# Reshaping a nanobody against the streptococcal arginine repressor

The target is the arginine repressor of *Streptococcus*, a DNA-binding regulator of arginine metabolism. The sequence used here may cover only part of the protein.

Target sequence: MNKRERLEVIKDLVVRFPIDTQEEIVERLEAMGVNATQATVSRDIKELGIIKVPSADKGYIYGLPKAGLVKVKSQNVFEVSVMDKMINLRLVPGSSAVVKRRILEQFQEHVFSVIADDDSILLIVTNEGIISQIEQTVRGW

Starting nanobody: QLQLVESGGGLVQAGGSMRLSCAASRNVSLYVMGWHRQAPGKQRELVAKILLRYADYADSVKGRFTISRDNTKNTVYLQMNSLKVEDTAVYYCAAQYNKGSPIYWGQGTQVTVSS

This is the structural model for those sequences.
């Protein structure tokens, strides 16, 4: 893969994924068959004008400076399913602790129980009336 | 839990073509999706992988096999052309979000190439 193609890949990665380390960029390039050193990636980041910008989930992540705006496509919640007073969330692997914490910060007075594993959360609410608000809220995360 | 189900395998003559499908139980648009194969008595080997629009192939299949995805159907395909007897194997679909994440495997589909 030539330099121009590698630069295109790096741009796509920082647009589509919430990446906060150069090591993750290297790992994702490797997953796509591109073997580049961290030194090479560091120079590519500088050449592309990629900067760290604030993120709701991870502090600062890499992004493209486009008219001062960076579009982060980090969405930790893949699916939201509701049955009675139960809300099931399917998540990006490894994100459940962050998502669970955010749920409790906003809705703890409505939560009967929450059970989380690595990539899912089962949430039980005390009142069906809050379900729509929870669902609407978590779909943006 | 992410579930993967392969289909499309079977018997084919050498020089022929076959397309495998892998249906995912949920959205995999940001996963590294891959096809691996295991011939009798051999270790499982990577055949092809795809992340976003970028594909990579084992040298033994370059130019003959094409991996693709349809995110609206949560499905990944392996188009296999110019098949050889040595392509005979059980083909497995795999999904992984990133290097540190669990790898999800399908049950496999048999491909047999006869001379």

The site is largely helical, with nonpolar target residues such as Val9, Phe17, Ala31 and Met32 among the charged Asp12, Arg16, Glu27 and Arg28. The starting nanobody meets it with all three binding loops, CDR1, CDR2 and CDR3. Numbering runs sequentially along each chain rather than following an antibody scheme. All structures and binding effects here are computed, not measured.

## 1. Val32→Glu

Val32→Glu, in the nanobody's CDR1, is expected to hurt badly. The valine only grazes target Ala31, yet with glutamate the nanobody cannot be placed reliably on the target. A plausible reason is the cost of burying a charge beside a nonpolar patch. Valine stays.

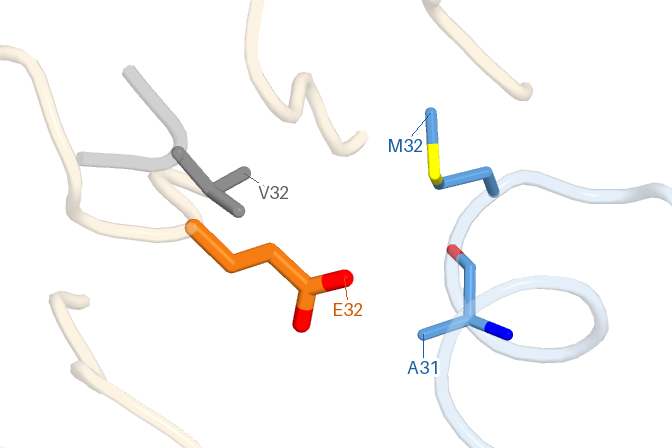
Val32→Glu, with the old side chain in gray, the new one in orange, and target Ala31 and Met32 in blue. Here and below, any dashes link polar atoms that lie close in one sampled model; a bond that most other predictions lack is treated as absent in the text.

## 2. Leu30→Pro/Tyr54→His/Asp56→Ile

With Leu30→Pro/Tyr54→His/Asp56→Ile, the modelled interface improves. In CDR1, proline keeps the contact with target Phe17, trades Arg16 for Phe78, and adds a backbone hydrogen bond to Arg28. In CDR2, histidine preserves the hydrogen bond to target Asp12 and lies against Glu8 and Val9. Isoleucine rests on target Met32, whereas aspartate touched Gly33.

Nanobody Val32 also settles against target Ala31 and Met32. Better nonpolar packing may explain the gain, though no single substitution can take the credit. All three carry forward as the best design so far.

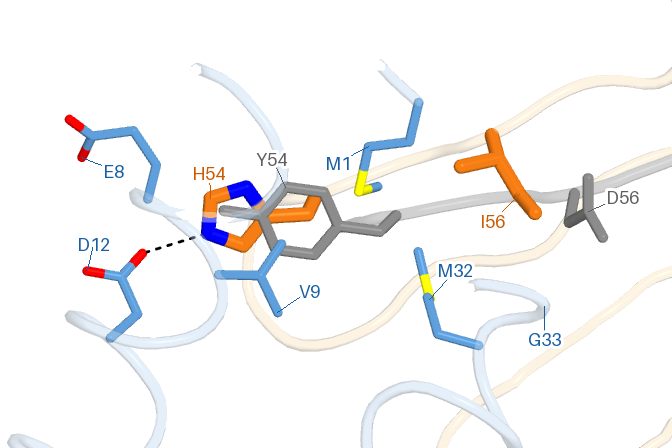
Tyr54→His and Asp56→Ile near target Glu8, Val9, Asp12, Met32 and Gly33.

## 3. Leu52→Tyr/Ser101→Thr/Tyr104→Thr

Leu52→Tyr/Ser101→Thr/Tyr104→Thr decreases predicted affinity. The new CDR2 tyrosine hydrogen-bonds to target Arg16 but gives up leucine's packing against Phe17. Neither CDR3 threonine holds a lasting contact, so the hydrogen bond from nanobody Tyr104 to target Asp119 disappears. Either loss could outweigh the new bond, and the mutant is dropped.

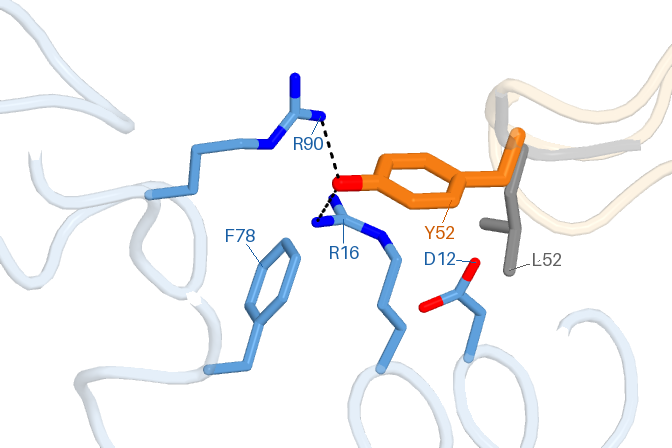
Leu52→Tyr near target Asp12 and Arg16, with the earlier nanobody overlaid on the new pose.

## 4. Lys49→Tyr/Leu52→Ile/Pro102→Ser

The Lys49→Tyr/Leu52→Ile/Pro102→Ser mutant is inferior by the score to the best design so far. In CDR2, tyrosine still touches target Met32 but lacks lysine's hydrogen bond to the Ala31 backbone. Isoleucine keeps leucine's partners and adds target Leu13, while the CDR3 serine loses a faint contact with target Asp118. The missing hydrogen bond is a reasonable suspect, though it is not tested alone. None of the three is kept.

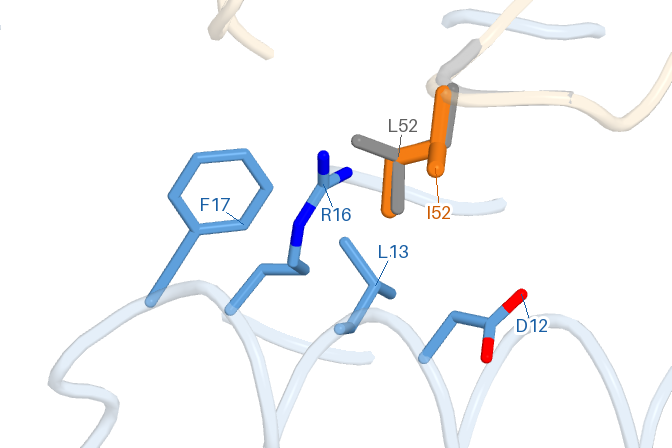
Leu52→Ile among target Asp12, Leu13, Arg16 and Phe17.

## 5. Val32→Thr/Ile50→Leu/Tyr104→Asp

Together, Val32→Thr/Ile50→Leu/Tyr104→Asp are expected to reduce affinity. Threonine meets target Ala31 and Met32 as valine does, and CDR2 position 50 still only brushes Met32. However, nanobody position 104 loses its hydrogen bond to target Asp119, and nanobody Arg26 loses its salt bridge to that same residue. The new aspartate may repel Asp119, or threonine's hydroxyl may suit its nonpolar neighbors poorly. The set is discarded.

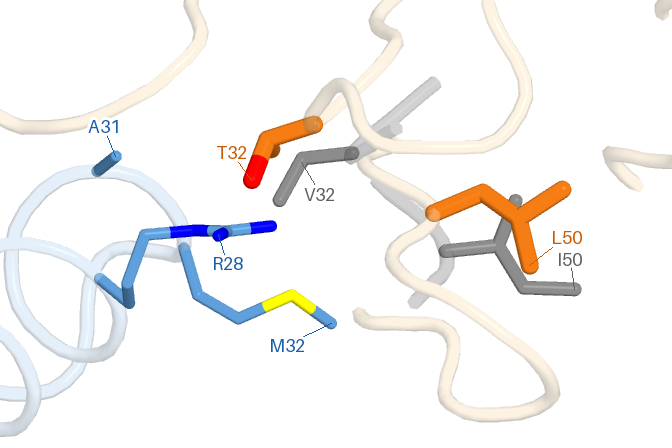
Val32→Thr and Ile50→Leu beside target Arg28, Ala31 and Met32.

## 6. Pro30→Asn/Lys49→Ile/Tyr97→Leu

With Pro30→Asn/Lys49→Ile/Tyr97→Leu, the modelled interface deteriorates sharply. Tyr97, in CDR3, hydrogen-bonds to target Arg28 and lies against Arg28, Val92 and Pro93, whereas leucine hardly reaches the arginine. Asparagine lacks proline's backbone bond to target Arg28, and isoleucine cannot reproduce lysine's bond to target Ala31. The nanobody shifts, probably because several anchors go at once, and the mutant is set aside.

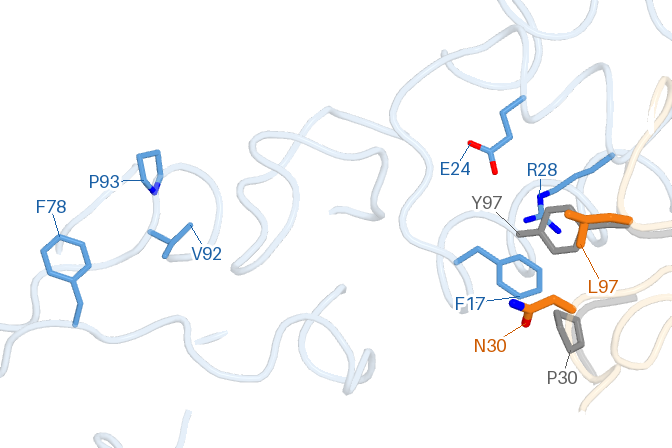
Tyr97→Leu and Pro30→Asn with target Phe17, Arg28, Phe78, Val92 and Pro93.

## 7. Arg26→Lys/Pro30→Leu/Arg53→Gln

Arg26→Lys/Pro30→Leu/Arg53→Gln is expected to hurt. In CDR1, lysine fails to keep arginine's salt bridge to target Asp119, and leucine touches target Phe17 without the backbone bond to Arg28. In CDR2, glutamine replaces a salt bridge to target Asp12 with a hydrogen bond. The result fits a preference for proline at position 30 but does not isolate it. Nothing carries forward.

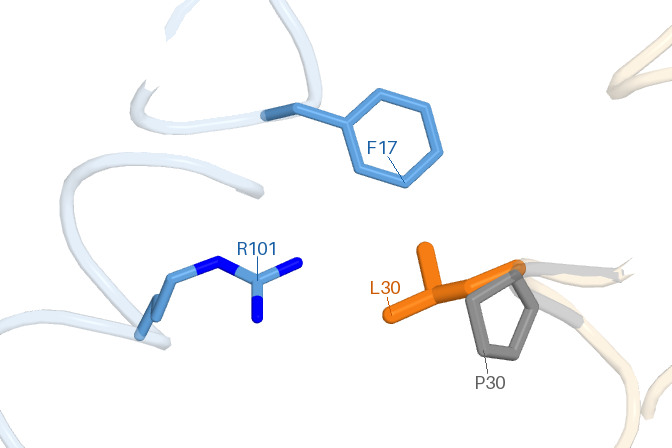
Pro30→Leu with target Phe17 and Arg101, the earlier nanobody overlaid on the new pose.

## 8. Gly100→Ser

Gly100→Ser increases predicted affinity. This CDR3 glycine has no consistent partner, while serine forms a hydrogen bond to target Glu27. As a lone substitution, it earns the credit. The new bond is the likely reason, and replacing a flexible glycine may also steady the loop. Ser100 joins the best design so far.

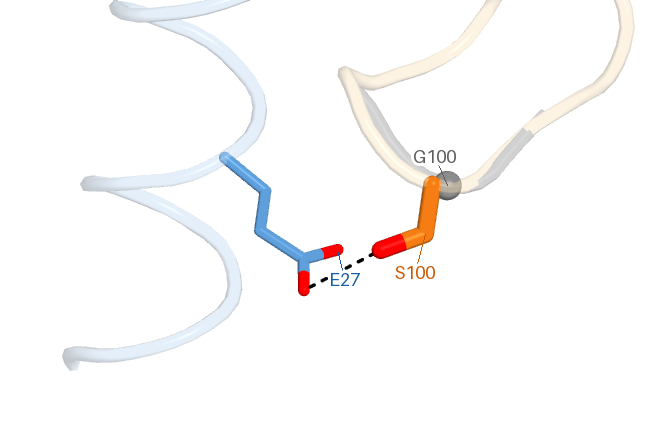
Gly100→Ser beside target Glu27.

## 9. Leu51→Asp

For Leu51→Asp, predicted affinity decreases steeply. The CDR2 leucine nestles against target Leu13 and Met32. Aspartate gains a salt bridge to target Arg28 but loses Leu13, the pose moves, and nanobody Tyr97 and Asn98 each lose an interaction with that arginine. The new charge pair appears to be poor payment for disturbing both the nonpolar packing and the arginine's existing partners. Leucine stays.

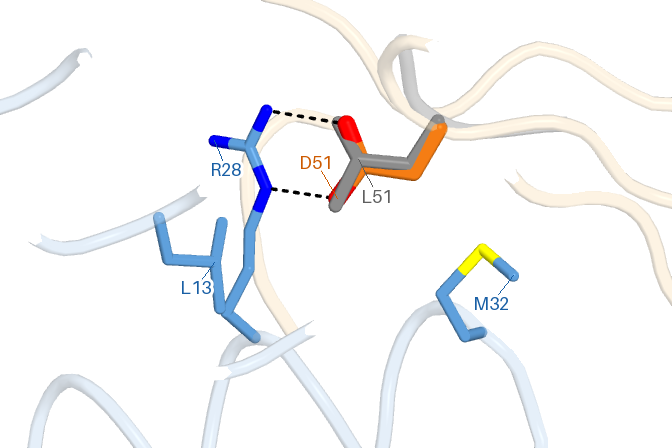
Leu51→Asp with target Leu13, Arg28 and Met32, the earlier nanobody overlaid on the new pose.

## 10. Asn98→Ser

Asn98→Ser leaves predicted affinity about the same. The smaller CDR3 side chain still touches and hydrogen-bonds to target Glu27, losing only the packing against Arg28. That particular contact therefore seems dispensable. With no clear gain, asparagine is retained.

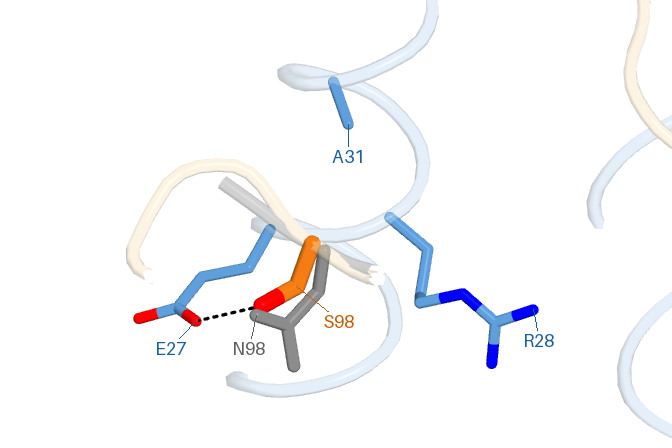
Asn98→Ser near target Glu27, Arg28 and Ala31, with the earlier nanobody overlaid on the new pose.

## 11. Ala55→Thr

Ala55→Thr is expected to make little difference. Neither side chain engages the target steadily from this CDR2 position, which may explain the tolerance. The neighboring nanobody Ile56 picks up target Met1 without evident benefit, and alanine stays.

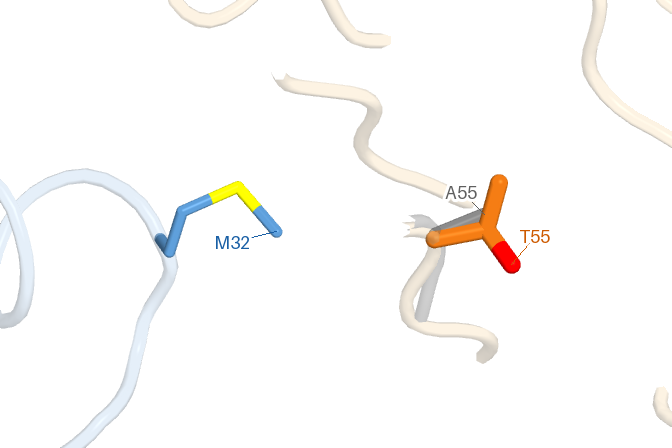
Ala55→Thr shown with target Met32.

## 12. Arg53→Thr/Ala55→Thr/Asn98→Ser

The Arg53→Thr/Ala55→Thr/Asn98→Ser mutant is roughly level by the score with the best design so far. Serine again holds target Glu27, and nanobody Thr55 just skims target Met32. Replacing Arg53 removes salt bridges to target Glu8 and Asp12. Since the other two substitutions are neutral alone, those bridges seem to add little, perhaps because water competes well for the charges. The mutant is not adopted.

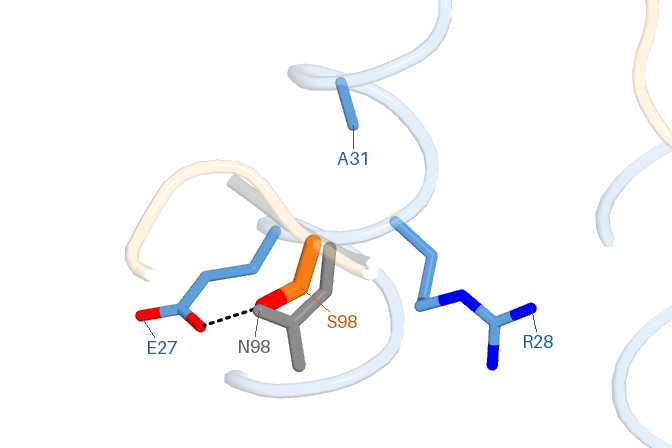
Asn98→Ser in the triple mutant, near target Glu27, Arg28 and Ala31, with the earlier nanobody overlaid.

## 13. Tyr97→Asp

Tyr97→Asp is expected to reduce affinity greatly. The CDR3 tyrosine holds target Arg28 through both packing and hydrogen bonding, while aspartate makes only glancing contact with Arg28 and Ala31. An opposite charge apparently cannot replace the ring's reach and broad surface, which also fits leucine's poor contact in mutant 6. Tyrosine is kept.

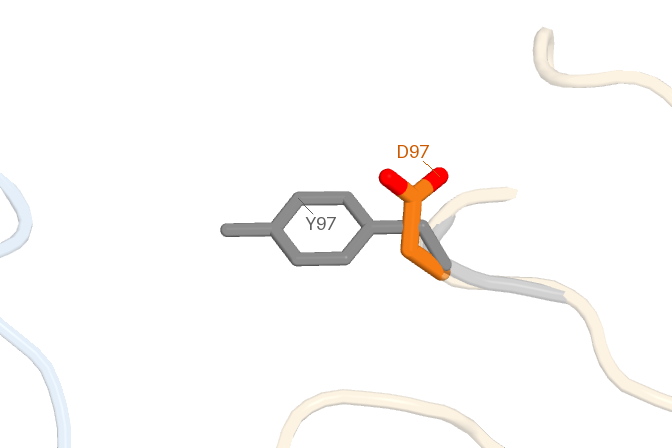
Tyr97→Asp, with the earlier nanobody overlaid on the new pose and no target residue near enough to draw.

## 14. Val32→Phe

With Val32→Phe, the modelled interface deteriorates severely. Valine fits against target Ala31 and Met32, but phenylalanine yields no trustworthy arrangement of the complex, so there are no new contacts to interpret. Together with the glutamate result, this suggests that the CDR1 position has little room for anything larger than valine, which stays.

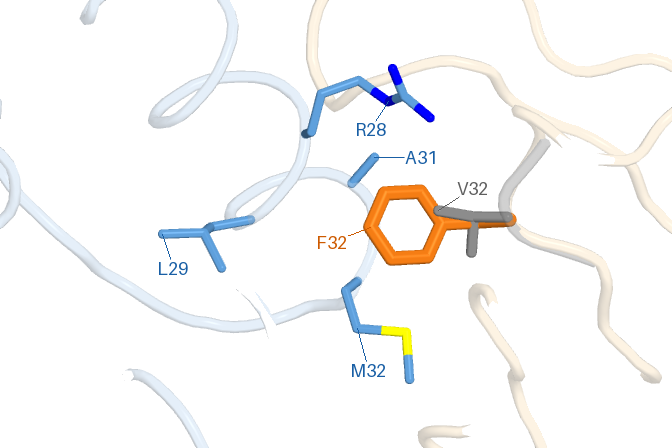
Val32→Phe overlaid on the earlier design's pose, beside target Arg28, Leu29, Ala31 and Met32.

## 15. Pro30→Leu/His54→Tyr/Ser100→Lys

Pro30→Leu/His54→Tyr/Ser100→Lys is far inferior by the score. Leucine again lacks the backbone bond to target Arg28. Yet tyrosine keeps histidine's contacts and adds target Glu5, and lysine forms a salt bridge with target Glu27. The contacts do not fully explain so large a drop, and the blame cannot be divided among the three. All are rejected.

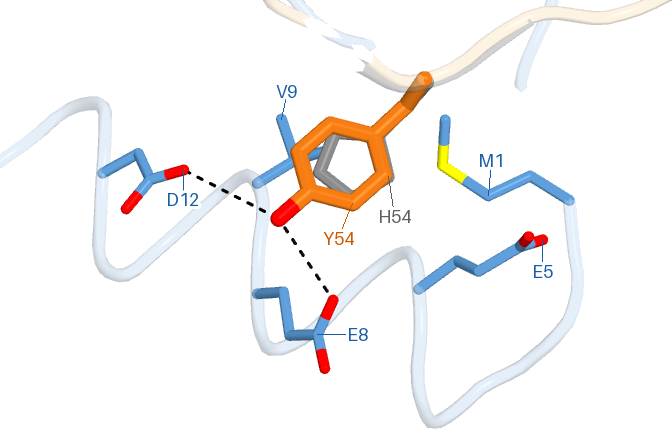
His54→Tyr near target Glu5, Glu8, Val9 and Asp12, with the earlier nanobody overlaid on the new pose.

## What this target wants

The best design overall is mutant 8, which carries Leu30→Pro/Tyr54→His/Asp56→Ile/Gly100→Ser. It is far superior to the start by the score, although confidence in its predicted interface is only moderate.

Final nanobody: QLQLVESGGGLVQAGGSMRLSCAASRNVSPYVMGWHRQAPGKQRELVAKILLRHAIYADSVKGRFTISRDNTKNTVYLQMNSLKVEDTAVYYCAAQYNKSSPIYWGQGTQVTVSS

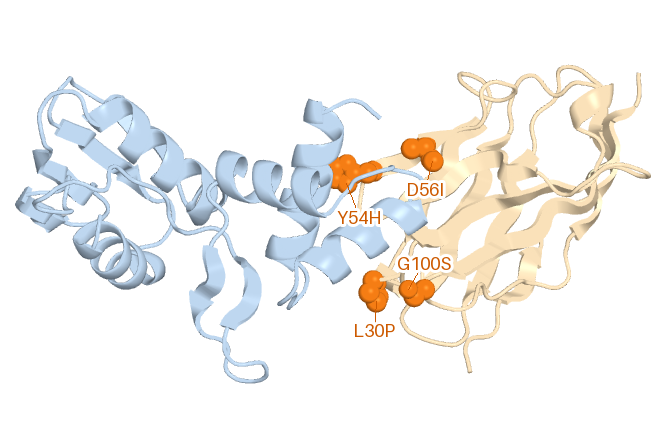
The final complex, with the target in pale blue, the nanobody in pale orange, and side chains that differ from the start as orange spheres.

The predictions favor nonpolar side chains over the target's Leu13, Phe17, Ala31 and Met32. The clearest cases in the nanobody are a compact valine at 32 and a leucine at 51. Leu52 and Ile56 extend that cover, and Lys49 bonds to the target backbone, though evidence for these three comes only from combined substitutions.

On the polar side, the predictions favor a large aromatic tyrosine at nanobody position 97 against target Arg28, and a small hydrogen-bonding serine at 100 facing target Glu27. Nanobody Pro30 and His54, which bond to target Arg28 and Asp12 respectively, are supported as part of a group. Nanobody positions 53, 55 and 98 appear to tolerate small polar replacements.

The changes to avoid, by these predictions, are bulk or negative charge at nanobody position 32, aspartate at 51 or 97, and giving up established packing and hydrogen bonds for a new salt bridge.